Antibody variants against an MmcQ/YjbR family protein

The target is an MmcQ/YjbR family DNA-binding protein from Actinocatenispora.

Target sequence: MAGATFEQVRGIALGLPGAEEVSTWGTETVFQVGGKMFAVAAPDEPHATVKSTPDEQASLVARDPDTYAVAPTTGRFGWVRVELARVDPAALRALLVAAWRAAAPRRLTTGYDTEPT

Starting antibody Fv, with heavy (H:) and light (L:) chains each numbered sequentially: VH: QVQLVESGGGVVRPGRSLRLSCAASGFTLSKYGMNWVRQAPGKGLEWVAYIGNKRRVEYYRDSVKGRFTISRDDSKNTLYLQMNSLRTEDTAVYYCARSDIERLPDGRRIAIIAVWGLGTTVTVSS VL: DIVMTQSPLSLSVTPGEPASISCRSSQSLDEDDRFHQLDWYLQKPGHSPQLLIYLTSYRASGVPDRFSGSGSGTEYTLKISRVEAEDVGVYYCMQTGPTTRTFGQGTKLEIK

This is the structural model for those sequences.
Amino acid sequence: MAGATFEQVRGIALGLPGAEEVSTWGTETVFQVGGKMFAVAAPDEPHATVKSTPDEQASLVARDPDTYAVAPTTGRFGWVRVELARVDPAALRALLVAAWRAAAPRRLTTGYDTEPT
Amino acid sequence: QVQLVESGGGVVRPGRSLRLSCAASGFTLSKYGMNWVRQAPGKGLEWVAYIGNKRRVEYYRDSVKGRFTISRDDSKNTLYLQMNSLRTEDTAVYYCARSDIERLPDGRRIAIIAVWGLGTTVTVSS
Amino acid sequence: DIVMTQSPLSLSVTPGEPASISCRSSQSLDEDDRFHQLDWYLQKPGHSPQLLIYLTSYRASGVPDRFSGSGSGTEYTLKISRVEAEDVGVYYCMQTGPTTRTFGQGTKLEIK
């Protein structure tokens, strides 16, 4: 099935080493590792916001502007807003792993890179 | 009419316990996060605790952690604050306050404290 | 945790004149990996607090447009372009962090 859901975002994010879920005052769910955010989503929102780089953000938006946009507020730091109903699930997983890798301490990323898939 | 009415305040000695209640009317409590905020006599406002509505997340100011417990009974439309091991510095008017979620034009959601109760007075003294 | 410091602590204003209240946080409130929120409240004499401004500059429902908020980083300001008698009370800034909220100590506004 094309597209993804909040539960898939949550399942992928919490499956990453050291990732935790924080609910900020009932507004949104923040996924973080080592105290650093790497993704934001909510059960009743059609989008997720995922940590990236300005270069990758520009590339994603240029290639598929119906799926990817500059994130509100955090977009100046390279975060990408992802339309969940349109995103390929494999692409979503790759974005979340990359976001987690950028935020995670090296001890966690080293262990992840050496684990069998 | 949306209203929050606190009760259960009183005069107690240090080390004792009190349970505050906050009766909500004019809205369904289960749809909102809730707060307790206090104000010592002649002093400023001090946030005390929060409880979420969807996930039962509880936040506390450091000085009350382990002594106070926020809780809710959505079937009775009522918020509670259980206050144990009370100290003289806990003397205050206690307000119950409703968190509302505002949606900004850019789609962000933020929590505000928009609806406040009348307050109930707790005095802790020997 | 974050300390919010208001100045002045007391302010006496002639009706029709502007007023300005500052709130300084011990840490920046607008870092890229964490969002903090700055709100303003008014407590009129004998009343419960009421929300005036949220997220720095948004007016709450029913708040007159003579109230405005601005700021970033560690410095935030509430302005009243033209003070009226009904504006008397104590003004509080409040920050919302990830798991706690912190009020400033309050600014009492009086009419001269």
């Amino acid at each position: 099935m094309a597209g993804a859901t909040f539960e898939q975002v949550r399942g992928i994010a919490l499956g990453l080493p050291g990732a935790e879920e924080v609910s900020t005052w009932g507004t949104e769910t923040v996924f973080q590792v080592g105290g650093k955010m790497f993704a934001v989503a909510a059960p009743d929102e059609p989008h997720a916001t995922v940590k990236s780089t300005p270069d990758e953000q520009a590339s994603l938006v240029a290639r598929d502007p119906d799926t990817y946009a500059v994130a509100p507020t955090t977009g100046r730091f390279g975060w990408v807003r992802v339309e969940l109903a349109r995103v390929d699930p494999a692409a979503l997983r790759a974005l979340l792993v990359a976001a987690w890798r950028a935020a995670a301490p090296r001890r966690l990323t080293t262990g992840y890179d050496t684990e069998p898939t | 009419q949306v209203q929050l009415v606190e009760s259960g305040g009183g005069v107690v000695r240090p080390g004792r316990s009190l349970r505050l209640s906050c009766a909500a009317s004019g809205f369904t409590l289960s749809k909102y996060g809730m707060n307790w905020v206090r104000q010592a006599p002649g002093k400023g406002l001090e946030w005390v605790a929060y409880i979420g509505n969807k996930r039962r997340v509880e936040y506390y100011r450091d000085s009350v952690k382990g002594r106070f417990t926020i809780s809710r009974d959505d079937s009775k439309n009522t918020l509670y604050l259980q206050m144990n091991s009370l100290r003289t510095e806990d003397t205050a008017v206690y307000y119950c306050a409703r968190s509302d979620i505002e949606r900004l034009p850019d789609g962000r959601r933020i929590a505000i404290i928009a609806v406040w109760g009348l307050g109930t007075t707790v005095t802790v003294s020997s | 945790d974050i300390v919010m410091t208001q100045s002045p602590l007391s302010l006496s204003v002639t009706p029709g004149e502007p007023a300005s209240i500052s709130c300084r946080s011990s840490q920046s409130l607008d870092e890229d990996d964490r969002f903090h929120q700055l709100d303003w409240y008014l407590q009129k004499p004998g009343h419960s607090p009421q929300l005036l401004i949220y997220l720095t500059s948004y007016r709450a429902s029913g708040v007159p447009d003579r109230f405005s908020g601005s700021g970033s980083g560690t410095e935030y300001t509430l302005k009243i372009s033209r003070v009226e008698a009904e504006d008397v009370g104590v003004y509080y800034c409040m920050q919302t962090g990830p798991t706690t909220r912190t009020f400033g100590q309050g600014t009492k506004l009086e009419i001269k």

All structures and effects on binding are computed estimates, untested by experiment.

What happens on mutating H:isoleucine 101 to phenylalanine and H:arginine 108 to tyrosine, both in CDR-H3?

Prediction: The variant underperforms in silico, so the starting design remains the reference. Originally, H:Ile101 rests against the target's Thr27 and H:Arg108 hydrogen-bonds to its Thr73. The variant cannot be placed reliably, and the two effects cannot be separated.

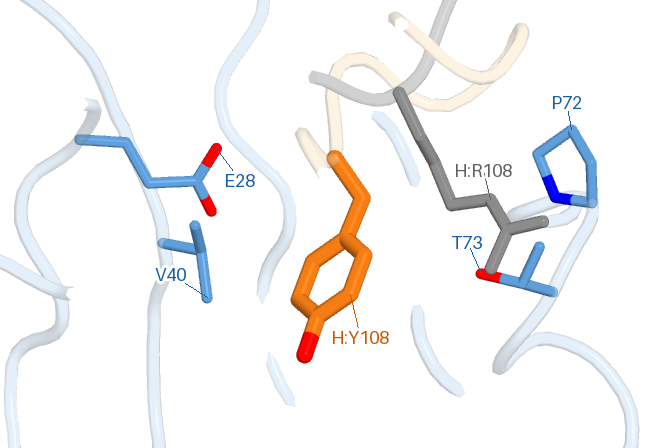
H:arginine 108 to tyrosine, with the old side chain gray, the new one orange, and target Glu28, Val40, Pro72 and Thr73 blue. In every panel, a dashed line is a polar contact in that particular model; a bond that most other predictions lack is treated as absent in the text.

How does L:arginine 34 to glycine fare in CDR-L1?

Prediction: The modelled interaction is essentially unchanged, and the reference stays. The arginine only grazes target Met37, and the glycine only grazes target Thr74, suggesting that this side chain contributes little.

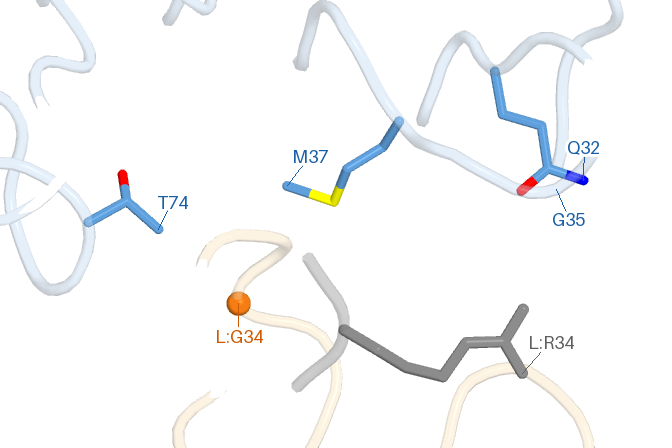
L:arginine 34 to glycine, near target Gln32, Gly35, Met37 and Thr74.

What about L:threonine 96 to phenylalanine in CDR-L3?

Prediction: This is expected to be a weaker binder and is dropped. L:Thr96 lies against target Trp25, whereas the variant finds no convincing binding position. A large ring may not fit beside the tryptophan.

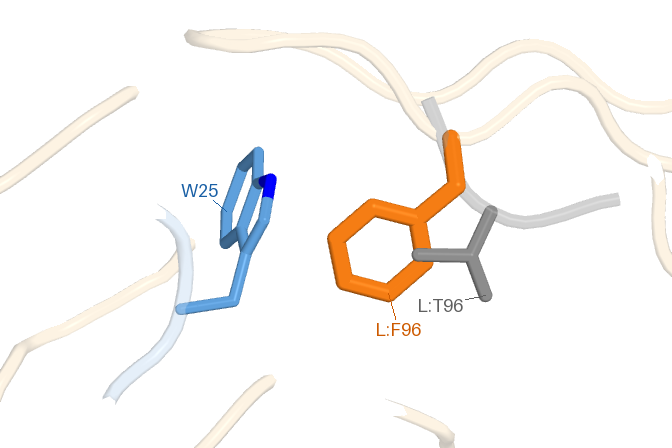
L:threonine 96 to phenylalanine, beside target Trp25.

What comes of pairing H:arginine 109 to tyrosine with L:phenylalanine 35 to serine?

Prediction: The pair is a predicted loss and is not kept. In the reference, H:Arg109 of CDR-H3 touches target Thr27 and forms salt bridges with target Asp44 and Glu45, while L:Phe35 of CDR-L1 meets target Met37. Losing either the charge or the hydrophobic contact could matter, but the variant's structure is too uncertain to tell.

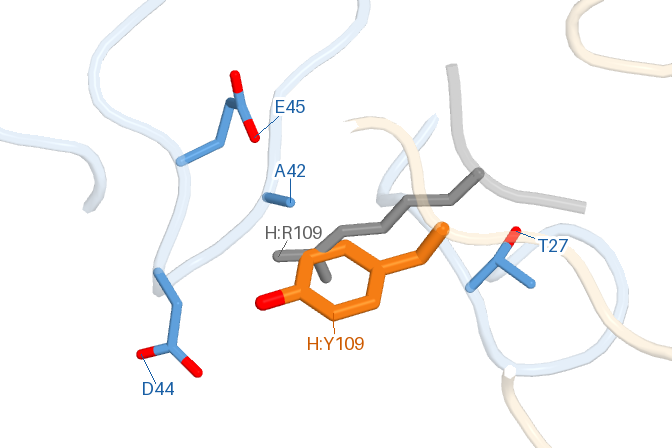
H:arginine 109 to tyrosine, with target Thr27, Ala42, Asp44 and Glu45.

And H:arginine 109 to histidine with L:proline 98 to leucine?

Prediction: This pair comes out ahead in the prediction and becomes the reference. H:His109 still touches target Thr27 but trades the salt bridges for a hydrogen bond to target Glu45. In CDR-L3, L:Leu98 keeps proline's backbone hydrogen bond to target Trp25 and also reaches target Val30. Elsewhere, H:Arg103 loses its salt bridge to target Glu45, and L:Phe35 leaves target Met37. Leucine's hydrophobic contact may outweigh these losses, though neither mutation is tried alone.

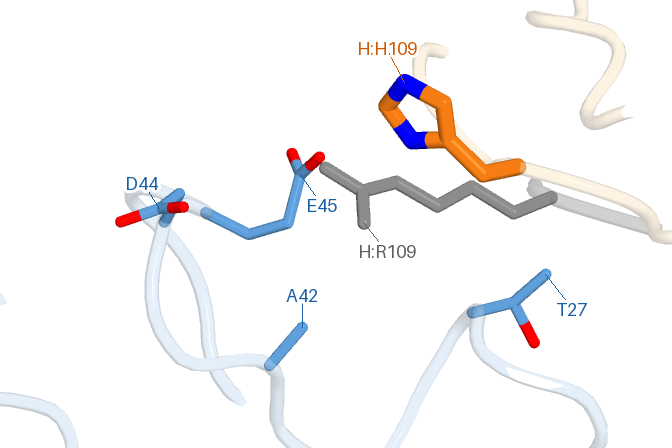
H:arginine 109 to histidine, with target Thr27, Ala42, Asp44 and Glu45.

What does H:arginine 108 to tyrosine do by itself?

Prediction: The modelled interaction gets much weaker, so arginine stays. It lies against target Pro72 and hydrogen-bonds to target Thr73, while the tyrosine variant yields no dependable complex. A rigid ring probably cannot reproduce arginine's flexible, polar reach.

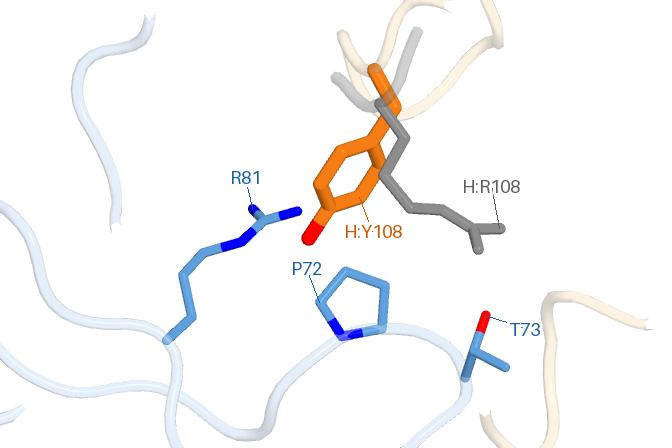
H:arginine 108 to tyrosine, overlaid on the earlier design's pose near target Pro72, Thr73 and Arg81.

How does L:aspartate 33 to tyrosine fare in CDR-L1?

Prediction: It outperforms the reference in silico and is carried forward. Like aspartate, tyrosine touches target Lys36 and shares a backbone-to-backbone hydrogen bond with target Met37. It also reaches the target's Lys51 and Ala103, and neighboring L:Asp32 gains a hydrogen bond to target Trp79. The larger side chain seems to cover surface that aspartate leaves unused.

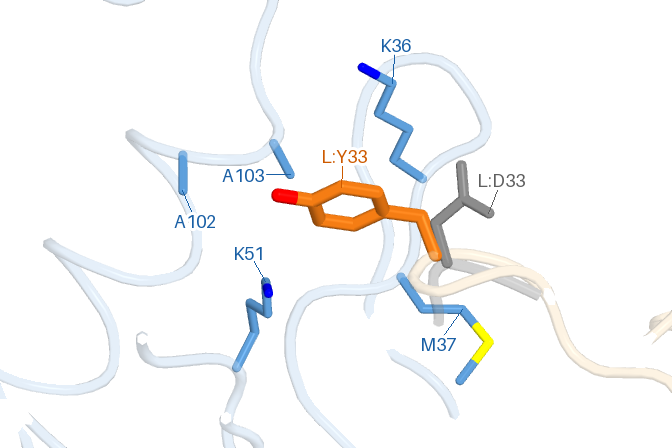
L:aspartate 33 to tyrosine, among target Lys36, Met37, Lys51 and Ala103.

What follows from H:alanine 111 to leucine in CDR-H3?

Prediction: The result is a large predicted loss, and alanine is retained. Both residues touch target Trp25. Leucine adds target Thr27, and H:Val57 now meets the tryptophan too. However, H:Tyr50 loses its hydrogen bond to the backbone of target Gly26, H:Arg108 leaves target Pro72, and H:His109 leaves target Thr27. The extra bulk appears to displace its neighbors.

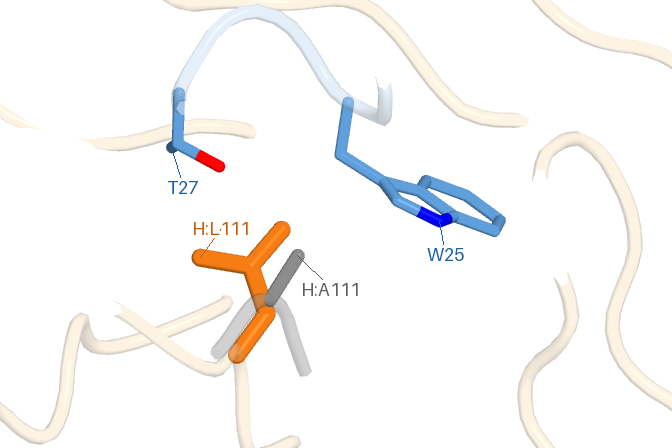
H:alanine 111 to leucine, beside target Trp25 and Thr27.

What about L:tyrosine 33 to proline together with L:arginine 101 to lysine?

Prediction: The variant comes out about level in the prediction, leaving the reference unchanged. L:Pro33 gives up tyrosine's contacts and instead nestles against target Met37, Val40, Thr74 and Trp79. In CDR-L3, L:Lys101 touches target Trp25 as arginine does. New contacts, including L:Glu31 with target Phe77, may balance losses such as the hydrogen bond from H:Arg108 to target Thr73.

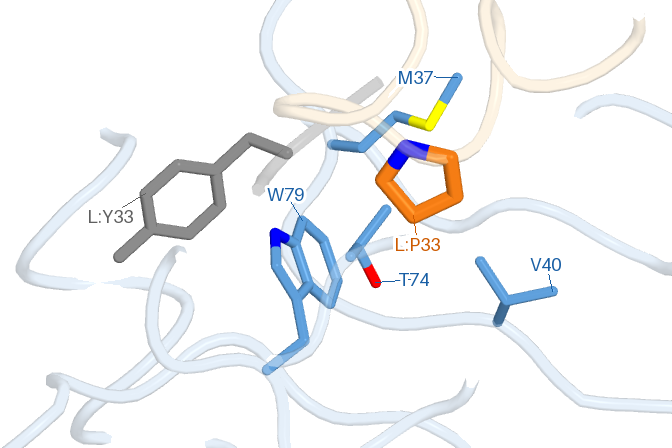
L:tyrosine 33 to proline, with the old binder overlaid on the new pose near target Met37, Val40, Thr74 and Trp79.

What is the effect of L:glycine 97 to alanine in CDR-L3?

Prediction: This is expected to be a far weaker binder and is set aside. Glycine's backbone hydrogen-bonds to target Trp25, but alanine makes no lasting contact. L:Tyr33 also loses its hold on target Lys36 and Met37, although H:Asn35 and H:Ile113 now meet the tryptophan. The loop may need a backbone shape that glycine adopts more easily.

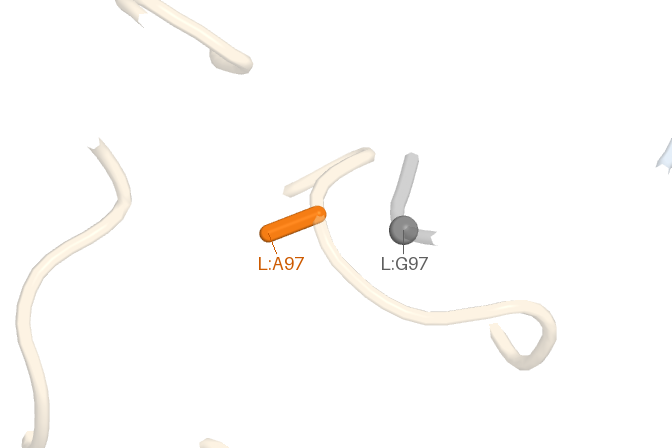
L:glycine 97 to alanine, with no target residue near enough to draw.

What does L:arginine 101 to lysine do alone?

Prediction: It comes out behind in the prediction, so arginine stays. Either side chain touches target Trp25, so the local contact does not explain the result. Farther away, L:Asp30, L:Asp32 and L:Tyr33 lose contacts with target Arg76, Phe77 and Lys36, respectively. This suggests that L:Pro33 compensates for the lysine in the earlier paired step.

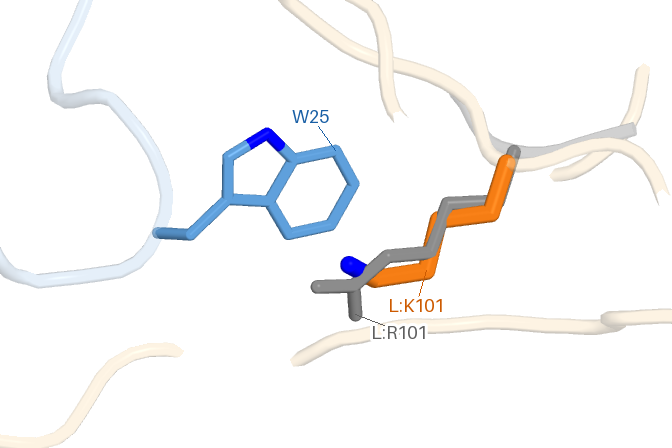
L:arginine 101 to lysine, beside target Trp25.

How do H:valine 57 to glutamine and L:tyrosine 33 to glutamate fare together?

Prediction: They underperform badly in silico, and neither is kept. In CDR-H2, H:Gln57 preserves valine's contact with target Ser23 and adds a hydrogen bond to the backbone of target Thr24. L:Glu33 still touches target Lys36 and forms a salt bridge with target Lys51, but loses target Ala103 and the backbone bond to target Met37. H:Ile101 and H:His109 both leave target Thr27. The new polar bonds apparently cannot repay these losses, though either mutation could be responsible.

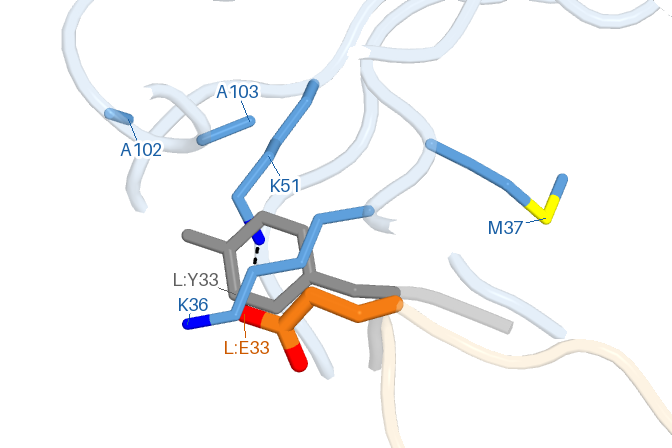
L:tyrosine 33 to glutamate, among target Lys36, Met37, Lys51 and Ala103.

What happens with H:aspartate 106 to tyrosine in CDR-H3?

Prediction: The modelled interaction gets weaker, and the reference stands. Both residues touch target Pro72 and hydrogen-bond through their backbone to target Arg81. The cost may be indirect, since H:Arg108 leaves that proline, and H:Tyr50 and L:Asp30 lose hydrogen bonds to target Gly26 and Arg76, respectively.

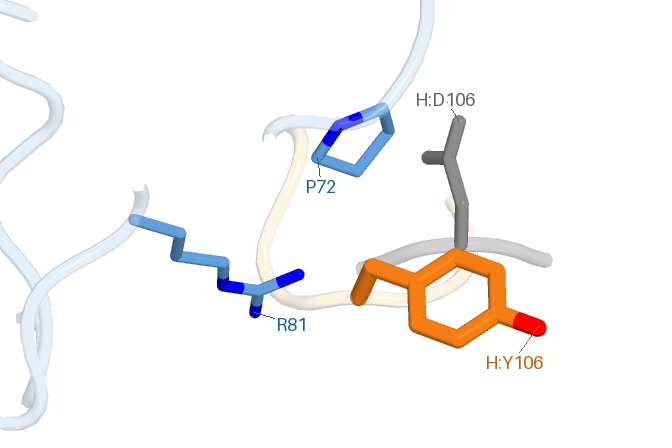
H:aspartate 106 to tyrosine, near target Pro72 and Arg81.

What comes of H:histidine 109 to arginine with L:aspartate 32 to glutamate?

Prediction: The pair brings a predicted gain and becomes the reference. Where histidine hydrogen-bonds to target Glu45, the restored arginine forms salt bridges with target Asp44 and Glu45, and it also bonds to the backbone of target Thr27. L:Glu32 keeps aspartate's salt bridge to target Lys51 and contact with target Phe77, now lies along that lysine, and bonds to target Trp79 through its own backbone. Both longer side chains plausibly suit their oppositely charged partners, but their shares are unknown.

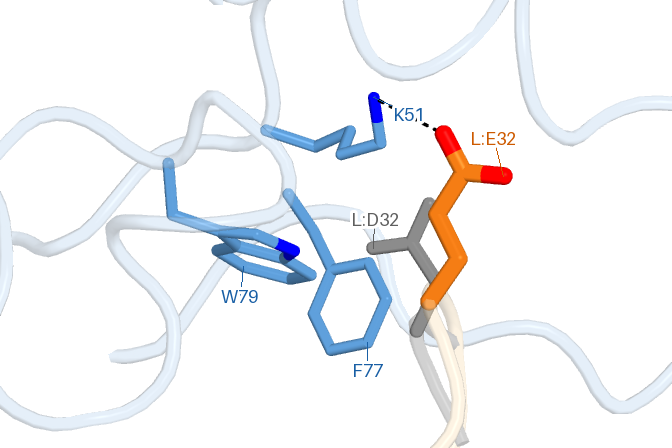
L:aspartate 32 to glutamate, with target Lys51, Phe77 and Trp79.

This design is the best overall and is expected to be a far stronger binder than the start, from which it differs by L:Glu32, L:Tyr33 and L:Leu98.

Final sequence: VH: QVQLVESGGGVVRPGRSLRLSCAASGFTLSKYGMNWVRQAPGKGLEWVAYIGNKRRVEYYRDSVKGRFTISRDDSKNTLYLQMNSLRTEDTAVYYCARSDIERLPDGRRIAIIAVWGLGTTVTVSS VL: DIVMTQSPLSLSVTPGEPASISCRSSQSLDEEYRFHQLDWYLQKPGHSPQLLIYLTSYRASGVPDRFSGSGSGTEYTLKISRVEAEDVGVYYCMQTGLTTRTFGQGTKLEIK

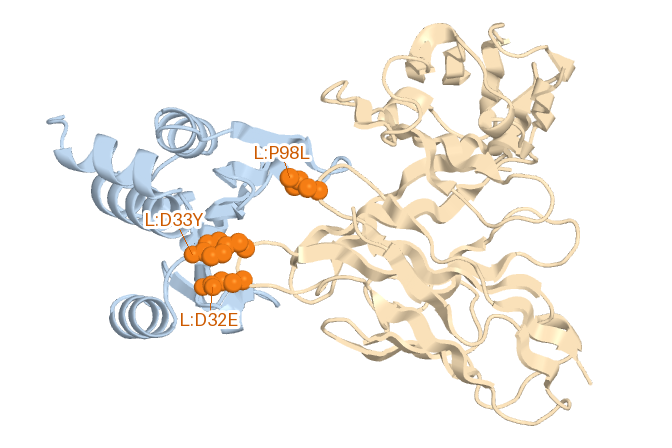
The final complex, with the target pale blue, the binder pale orange, and side chains that differ from the start as orange spheres.

What does this target want from a binder?

The predictions favor enclosing target Trp25 with the aromatic H:Trp47, H:Tyr50 and H:Tyr59, alongside L:Arg101 and the small H:Ala111, L:Thr96 and L:Gly97. Nearby, hydrophobic L:Leu98 covers target Val22, Thr24 and Val30.

Around that core, the favored design matches charges. H:Arg103 and H:Arg109 face the target's Asp44 and Glu45 patch, H:Arg55 meets its Glu21, and L:Asp30 and L:Glu32 pair with its Arg76 and Lys51. The predictions also prefer H:Arg108 beside target Thr73 and the broad ring of L:Tyr33, with proline a possible alternative to that tyrosine.

They disfavor added bulk beside target Trp25, replacing L:Gly97 with alanine, tyrosine at H:106 or H:108, and probably an acidic residue at L:33. A new contact is worth weighing against what it displaces elsewhere.